Acidic and greasy surfaces ask for different partners, and this site has both. On the target, a UrcA family protein from Caulobacteraceae, Glu62, Glu71 and Asp89 share a face with Arg87 and with the hydrophobic Phe83, Val85, Leu102 and Met104. A binder has to cover the nonpolar side chains without stranding the charges.

Here is the target: MKTLSILAVSLLACAGASFAQTRAAFSVEALVANAPAYVSSRYAQSELPSGLIAELTAAGFECQHSATGSECTRSREASPVCFDVVRVDITAESVSADQNRLCMGAEE

And here is the starting nanobody: QVQLQESGGGSVQAGGSLTLSCAASGYGFIILVMGWFRQAPGKENEGVAAIKIADGSTTYADSVKGRFTISRDNAKDTVYLRMNSLKPEDTAIYYCASIVRDFVLKKVVLYWGQGTQVTVSS

Here is the predicted structure of the unmutated complex.
């Protein structure tokens, strides 16, 4: 494999990324549905975890960082006194996500 | 673990006012939302009011809008429910509730207290 071929592919990818190859919008739904698959398909290894954390923050998550990883949470009002809470846990080895609806007084 | 302690319940005449308080204590959590729900005899639990701790935004059930106000302490693990223009239909046990990020359980969880009785007589 030749260095020139790699550089040419990189240049074409950069040019394409400005229009046709712009990364699809970040999807909290897709992340919650299957976090490992979504993360592995969306991010290069060198982009993790900072690229994911940046996109979570832009989507309204608040993140707490520790030596073992990051926990990011977003709460949105779903209806009066009910909240959709998404939690994303990021470690060196994995990413997981879930969403729960929690209501003042409702049983689930 | 979080512990929630309500106070301020009691009996009042219709049209009166009461203020409930709820103090959260413990460790190993971050509080996301605090609020109140109530249960009248023979009825389902009804959410009353909630406040997001980070930004102070509030929500209310339609049955209490304009009469009840939820607020928080600046030191911040206490919320208040000021109840004005009370009606007999507001008679219930009022529970403080909190949605927290629990670092021990590694979950987002709803906790609630023991409840405080509010009785509104006609």
């Amino acid at each position: 494999m030749k260095t020139l071929s790699i550089l040419a592919v990189s240049l074409l990818a950069c040019a394409g990324a400005s229009f046709a190859q712009t990364r699809a919008a970040f999807s909290v739904e897709a992340l919650v549905a299957n976090a490992p698959a979504y993360v592995s398909s969306r991010y290069a290894q060198s982009e993790l975890p900072s690229g994911l954390i940046a996109e979570l923050t832009a989507a309204g998550f608040e993140c707490q960082h520790s030596a073992t990883g990051s926990e990011c949470t977003r709460s949105r009002e779903a209806s009066p006194v009910c909240f959709d809470v998404v939690r994303v846990d990021i470690t060196a080895e994995s990413v997981s996500a879930d969403q729960n609806r929690l209501c003042m007084g409702a049983e689930e | 673990q979080v512990q929630l302690q309500e106070s301020g319940g009691g009996s009042v005449q219709a049209g009166g006012s009461l203020t409930l308080s709820c103090a959260a204590s413990g460790y190993g959590f971050i509080i996301l939302v605090m609020g109140w729900f109530r249960q009248a005899p023979g009825k389902e639990n009804e959410g009353v009011a909630a406040i997001k701790i980070a930004d102070g935004s509030t929500t209310y059930a339609d049955s209490v809008k304009g009469r009840f106000t939820i607020s928080r302490d600046n030191a911040k693990d206490t919320v208040y429910l000021r109840m004005n223009s009370l009606k007999p239909e507001d008679t219930a046990i009022y529970y403080c509730a909190s949605i927290v990020r629990d670092f021990v359980l590694k979950k987002v969880v709803l906790y609630w207290g023991q409840g405080t009785q509010v009785t509104v007589s006609s």

Numbering runs sequentially along each chain, not by an antibody scheme. Every structure and every effect of a swap is computed by a model, and none is measured. Swaps are always in the nanobody, and each variant is made from and compared with the best design so far, the incumbent.

We begin with Lys52 to Phe, Arg101 to Glu and Phe103 to Glu. Predicted binding is much weaker, and the model cannot place the nanobody reliably. In the incumbent, CDR2's Lys52 hydrogen-bonds to the backbone of the target's Ser75. In CDR3, Arg101 forms a salt bridge with the target's Glu71, and Phe103 rests against it. Putting acids beside that glutamate plausibly causes repulsion.

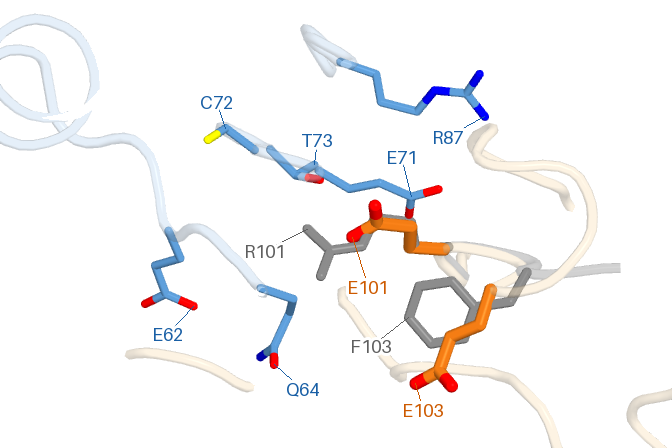
Arg101 to Glu and Phe103 to Glu are overlaid on the incumbent's pose near the target's Glu71, with old side chains gray, new ones orange and target residues blue. Here and below, any dashes link polar atoms that lie close in one sampled model; the text goes by what most predictions agree on, which may be fewer bonds.

Next come Gly35 to Phe and Leu110 to Phe, and predicted binding is far weaker, with no trustworthy pose. Gly35 in CDR1 grazes the target's Met104, while Leu110 in CDR3 packs against it. There may be too little room for both rings.

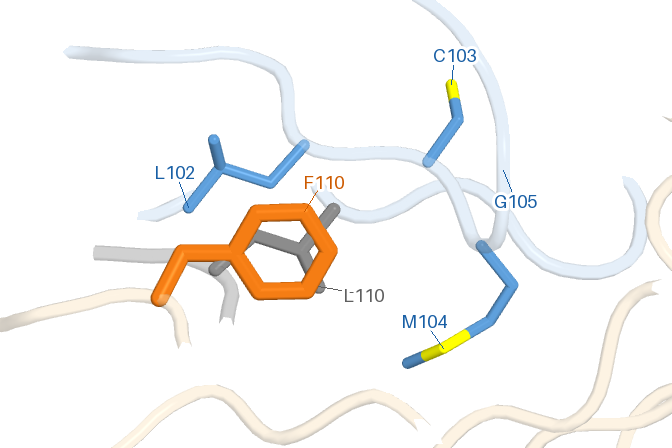
Leu110 to Phe is overlaid on the incumbent's pose beside the target's Leu102 and Met104.

With Ala50 to Ser, Thr59 to Ile and Phe103 to Met, predicted binding is again much weaker and the pose uncertain. CDR2's Ala50 lies against the target's Phe83 and Met104, an unpromising place for a hydroxyl. Thr59 hydrogen-bonds to the target's Val81 backbone, which an isoleucine side chain cannot do. Either could contribute.

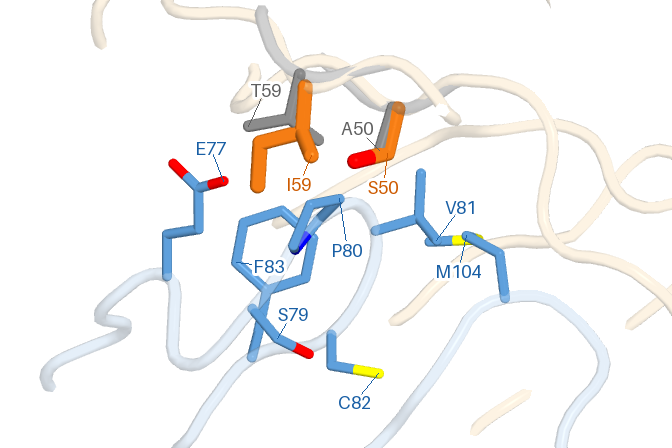
Thr59 to Ile and Ala50 to Ser are overlaid on the incumbent's pose near the target's Val81, Phe83 and Met104.

Ala50 to Tyr, Arg101 to Phe and Lys107 to Arg make predicted binding far weaker, with no settled placement. Tyrosine may crowd the spot that alanine fills, and phenylalanine cannot form Arg101's polar bonds. Lys107 only brushes the target's Arg87.

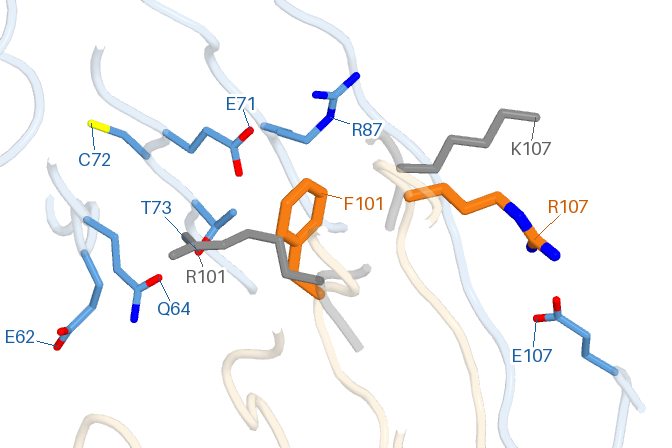
Arg101 to Phe and Lys107 to Arg appear with the target's Glu71, Thr73 and Arg87.

Now take Arg101 to His with Leu110 to Ile. Predicted binding is stronger, and this becomes the incumbent. Histidine trades the salt bridge to the target's Glu71 for a hydrogen bond, and packs against its Thr73 and Arg87. The nanobody's Lys106 now pairs with the target's Glu71 and Asp89, so those acids still have a counter-charge. Ile110 adds the target's Leu102 to its Met104 contact. Either swap may carry the gain.

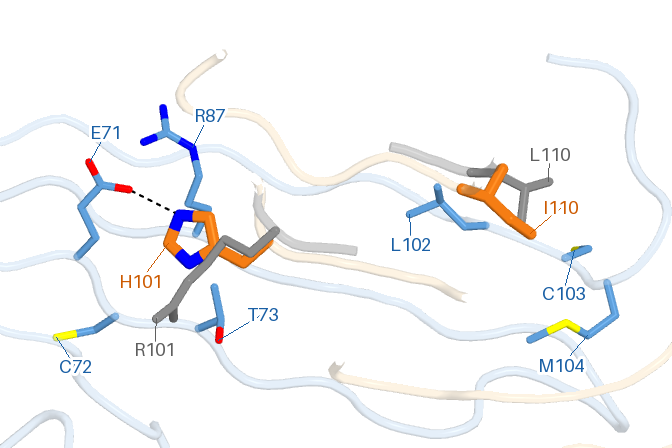
Arg101 to His and Leu110 to Ile are shown with the target's Glu71, Arg87, Leu102 and Met104.

The next variant has Lys52 to Ile, His101 to Leu and Ile110 to Leu. Predicted binding is stronger, so all three carry forward. Ile52 gives up the backbone hydrogen bond and lies against the target's Ser75, Arg76 and Phe83. Leu101 loses histidine's hydrogen bond but keeps its packing partners, which suggests that fit matters more here than polarity: even charged side chains offer nonpolar stems. The gain comes although Leu110 makes only light contact and Lys106 loses its bonds to the target's Arg87 and Asp89.

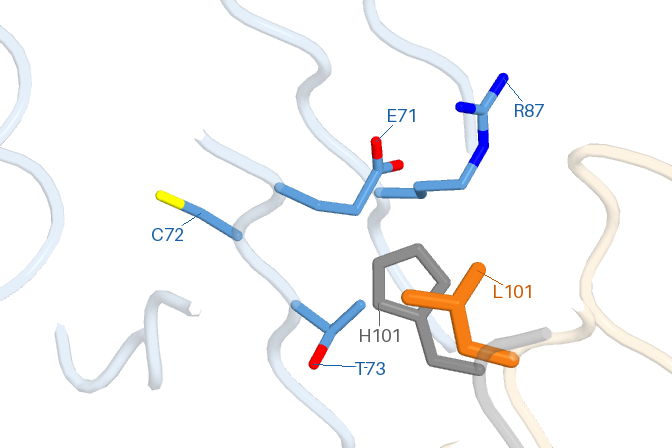
His101 to Leu is shown among the target's Glu71, Thr73 and Arg87.

For Leu101 to Tyr, Phe103 to Leu and Leu110 to Phe, predicted binding is weaker. Yet Tyr101 hydrogen-bonds to the target's Glu71, Leu103 still touches that glutamate, and Phe110 packs against the target's Leu102 and Met104. Lys106 even regains its salt bridge to Asp89. These contacts do not explain the loss.

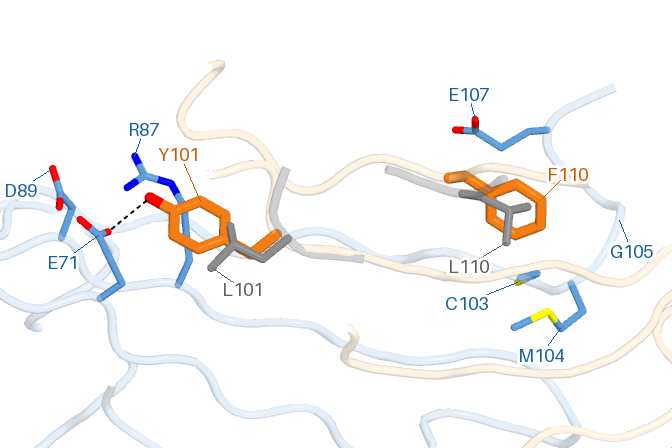
Leu101 to Tyr and Leu110 to Phe appear with the target's Glu71, Arg87 and Met104.

Gly35 to Asn, Ile52 to His and Ile99 to Tyr give much weaker predicted binding and no dependable pose. In the incumbent, CDR3's Ile99 sits among the target's Phe83, Leu102 and Met104, with Gly35 close by. Larger, more polar groups may suit this greasy patch poorly.

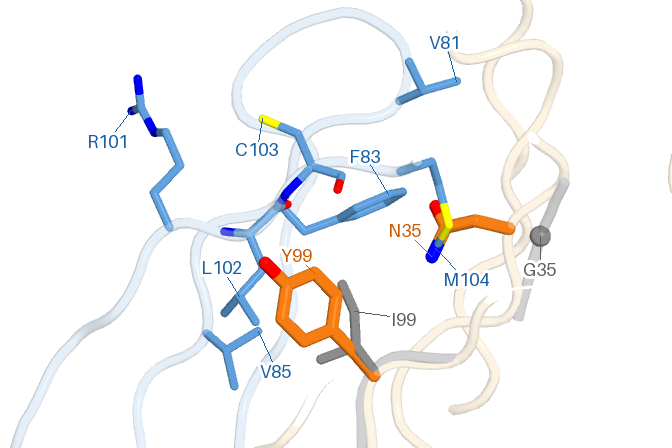
Ile99 to Tyr and Gly35 to Asn are overlaid on the incumbent's pose by the target's Phe83, Leu102 and Met104.

Combine Ile52 to Leu, Leu101 to Tyr and Phe103 to Leu, and predicted binding is weaker. Leu52 keeps contact with the target's Ser75 and Phe83 but loses Arg76. Tyr101 again bonds to the target's Glu71, and Leu103 still touches it. This pair has now appeared in two setbacks, which casts suspicion on it without singling out either member.

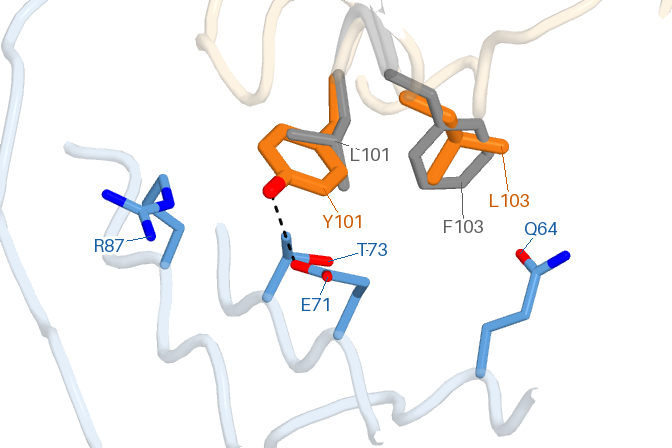
Leu101 to Tyr and Phe103 to Leu are shown near the target's Gln64, Glu71 and Arg87.

Then we have Leu32 to Trp, Ala50 to Val and Ile99 to Leu. Predicted binding is far weaker, and the placement is unreliable. CDR1's Leu32 normally rests on the target's Thr73, while Ala50 and Ile99 meet its Phe83 and Met104. All the replacements are hydrophobic, so size or shape is the likelier problem.

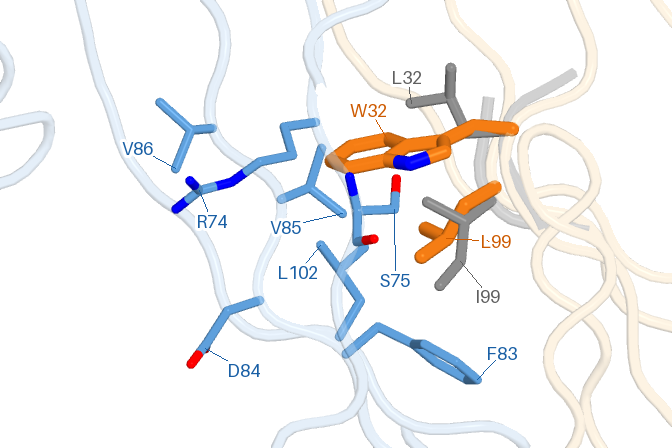
Leu32 to Trp and Ile99 to Leu are overlaid on the incumbent's pose near the target's Phe83, Val85 and Leu102.

Ala54 to Lys with Ala97 to Met leaves predicted binding weaker. In CDR2, Lys54 keeps contact with the target's Glu62 and hydrogen-bonds to the backbone of its Gly60 and Phe61. In CDR3, Met97 presses on the target's Met104, which alanine only skims. But the nanobody's Val33 loses Met104, and its Thr59 loses Val81, so the new contacts may come at the expense of established ones.

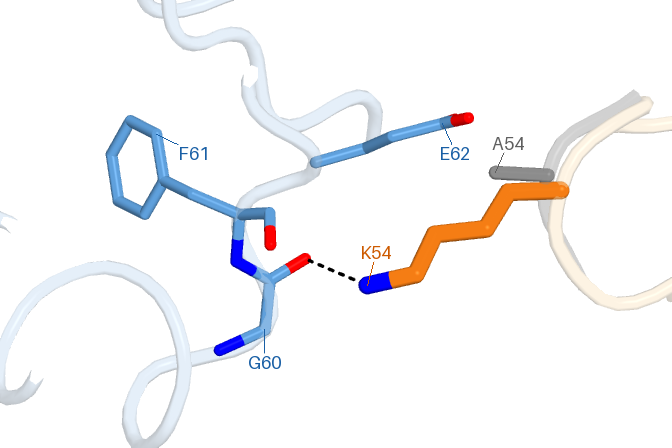
Ala54 to Lys is shown beside the target's Gly60, Phe61 and Glu62.

In CDR1, Ile30 to Ser, Leu32 to Phe and Gly35 to Ser make predicted binding much weaker, with no clear pose. Serine offers less surface than Ile30 lays against the target's Gln64, and the other swaps add bulk near its Thr73 and Met104. Their effects cannot be separated.

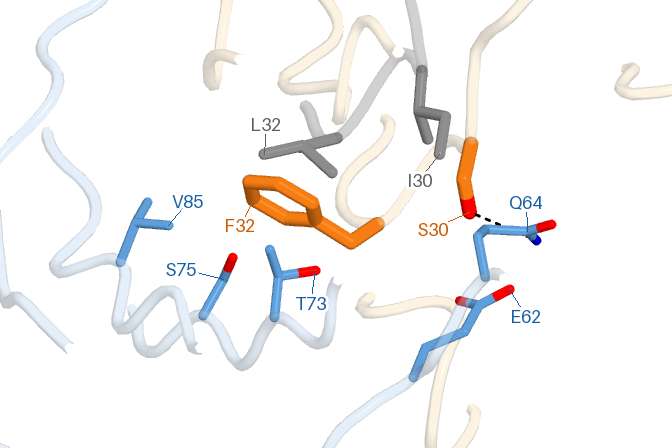
Leu32 to Phe and Ile30 to Ser appear with the target's Gln64, Thr73 and Ser75.

With Ile30 to Val, Ile52 to Asn and Phe103 to Leu, predicted binding is stronger, giving us a new incumbent. Val30 still packs against the target's Gln64. Asn52 exchanges packing for a hydrogen bond to the target's Ser75 backbone, a natural job for an amide. Leu103 leaves the target's Glu71 and just brushes Gln64, while Lys106 packs against Glu71 and recovers its bonds to Asp89 and the Arg87 backbone. Leucine at 103 can evidently be tolerated, so suspicion for the earlier setbacks shifts toward Tyr101.

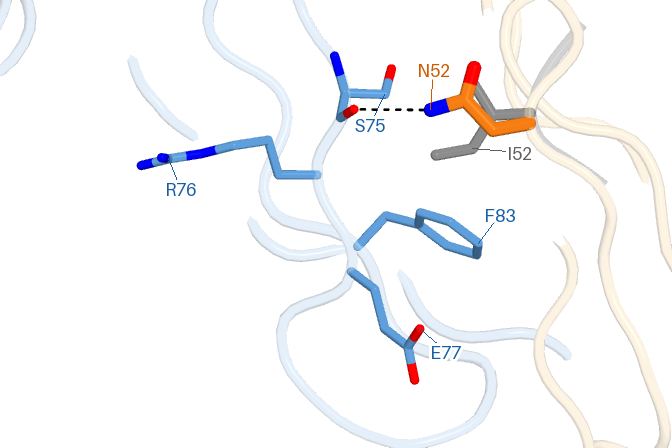
Ile52 to Asn is shown beside the target's Ser75, Arg76 and Phe83.

Next are Gly35 to Arg, Ala97 to Thr and Leu103 to Ile. Predicted binding is far weaker, and no reliable pose emerges. All three incumbent residues touch the target only lightly, but light contact need not mean spare room. A long, charged arginine near the target's Met104 is a plausible culprit.

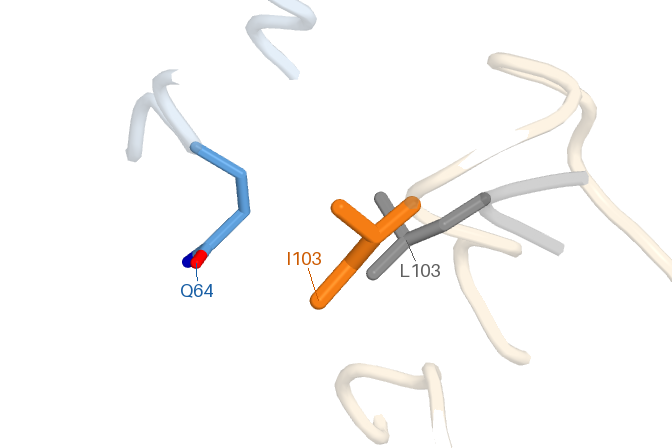
Leu103 to Ile is overlaid on the incumbent's pose near the target's Gln64.

Ala97 to Val, Lys107 to Met and Leu110 to Ile yield much weaker predicted binding. Val97 packs against the target's Met104 and Ile110 against its Leu102, while Met107 finds no lasting partner. Meanwhile the nanobody's Ala50 loses Met104, and its framework Asn45 loses its hold on the target's Gly105. Ile110 was part of an earlier gain, so added bulk at 97 may be what disturbs this loop.

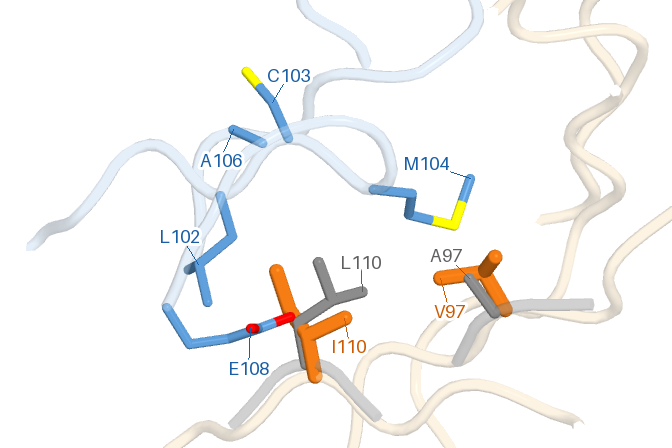
Leu110 to Ile and Ala97 to Val are shown with the target's Leu102, Cys103 and Met104.

With Leu32 to Asn, Thr59 to Ile and Leu110 to Met, predicted binding is far weaker. Asn32 meets the target's Phe83 instead of Thr73, and Met110 packs against its Met104. Ile59 touches the target's Val81 and Gly105 but lacks threonine's hydrogen bonds to Glu77 and the Val81 backbone. The changed partners suggest that the nanobody has shifted on the site.

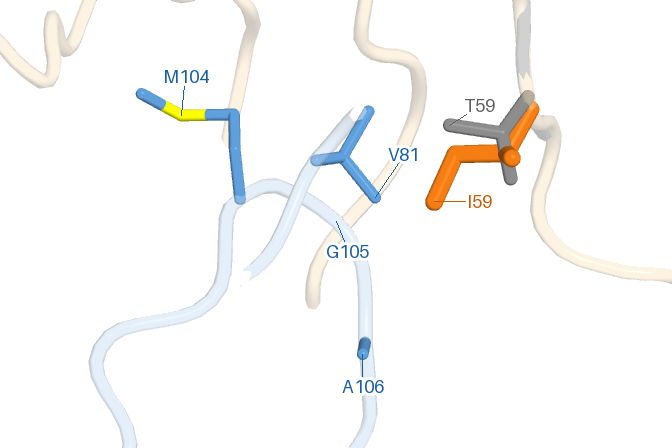
Thr59 to Ile is shown near the target's Val81 and Gly105, with the incumbent overlaid on the variant's pose.

The best design overall therefore carries Ile30 to Val, Lys52 to Asn, Arg101 to Leu and Phe103 to Leu. Its predicted binding is much stronger than the starting nanobody's, and its interface is modelled with confidence.

Its sequence is: QVQLQESGGGSVQAGGSLTLSCAASGYGFVILVMGWFRQAPGKENEGVAAINIADGSTTYADSVKGRFTISRDNAKDTVYLRMNSLKPEDTAIYYCASIVLDLVLKKVVLYWGQGTQVTVSS

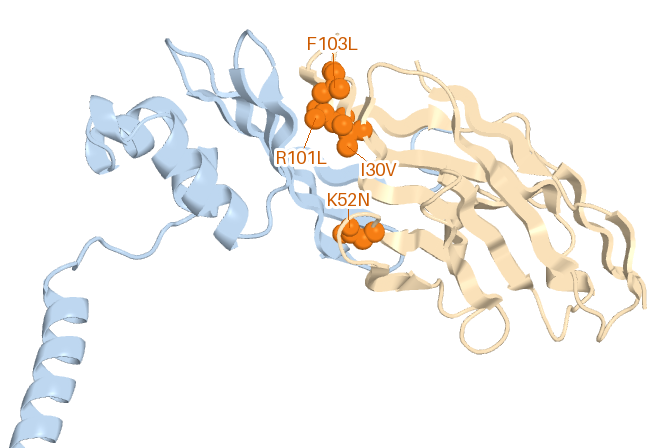
The final complex has the target in pale blue, the nanobody in pale orange and the side chains that differ from the start as orange spheres.

So what does this target want? The predictions favor a close hydrophobic fit around its Phe83, Leu102 and Met104, supplied by the nanobody's Val33, Phe37, Ala50 and Ile99, with Val108 reaching the target's Val85. They favor modest aliphatic side chains at 30, 32 and 101, against the target's Gln64, Thr73 and Arg87. Polar anchors complete the interface: the nanobody's Asn45, Asn52 and Thr59 bond to the target's backbone, and its Lys106 pairs with Glu71 and Asp89.

They disfavor acids facing the target's Glu71, tyrosine or phenylalanine at 101, loss of the hydroxyl at 59, and anything larger at Gly35, Ala50 or Ala97. Because every swap came in company, these are patterns across variants, and none is established for a single position.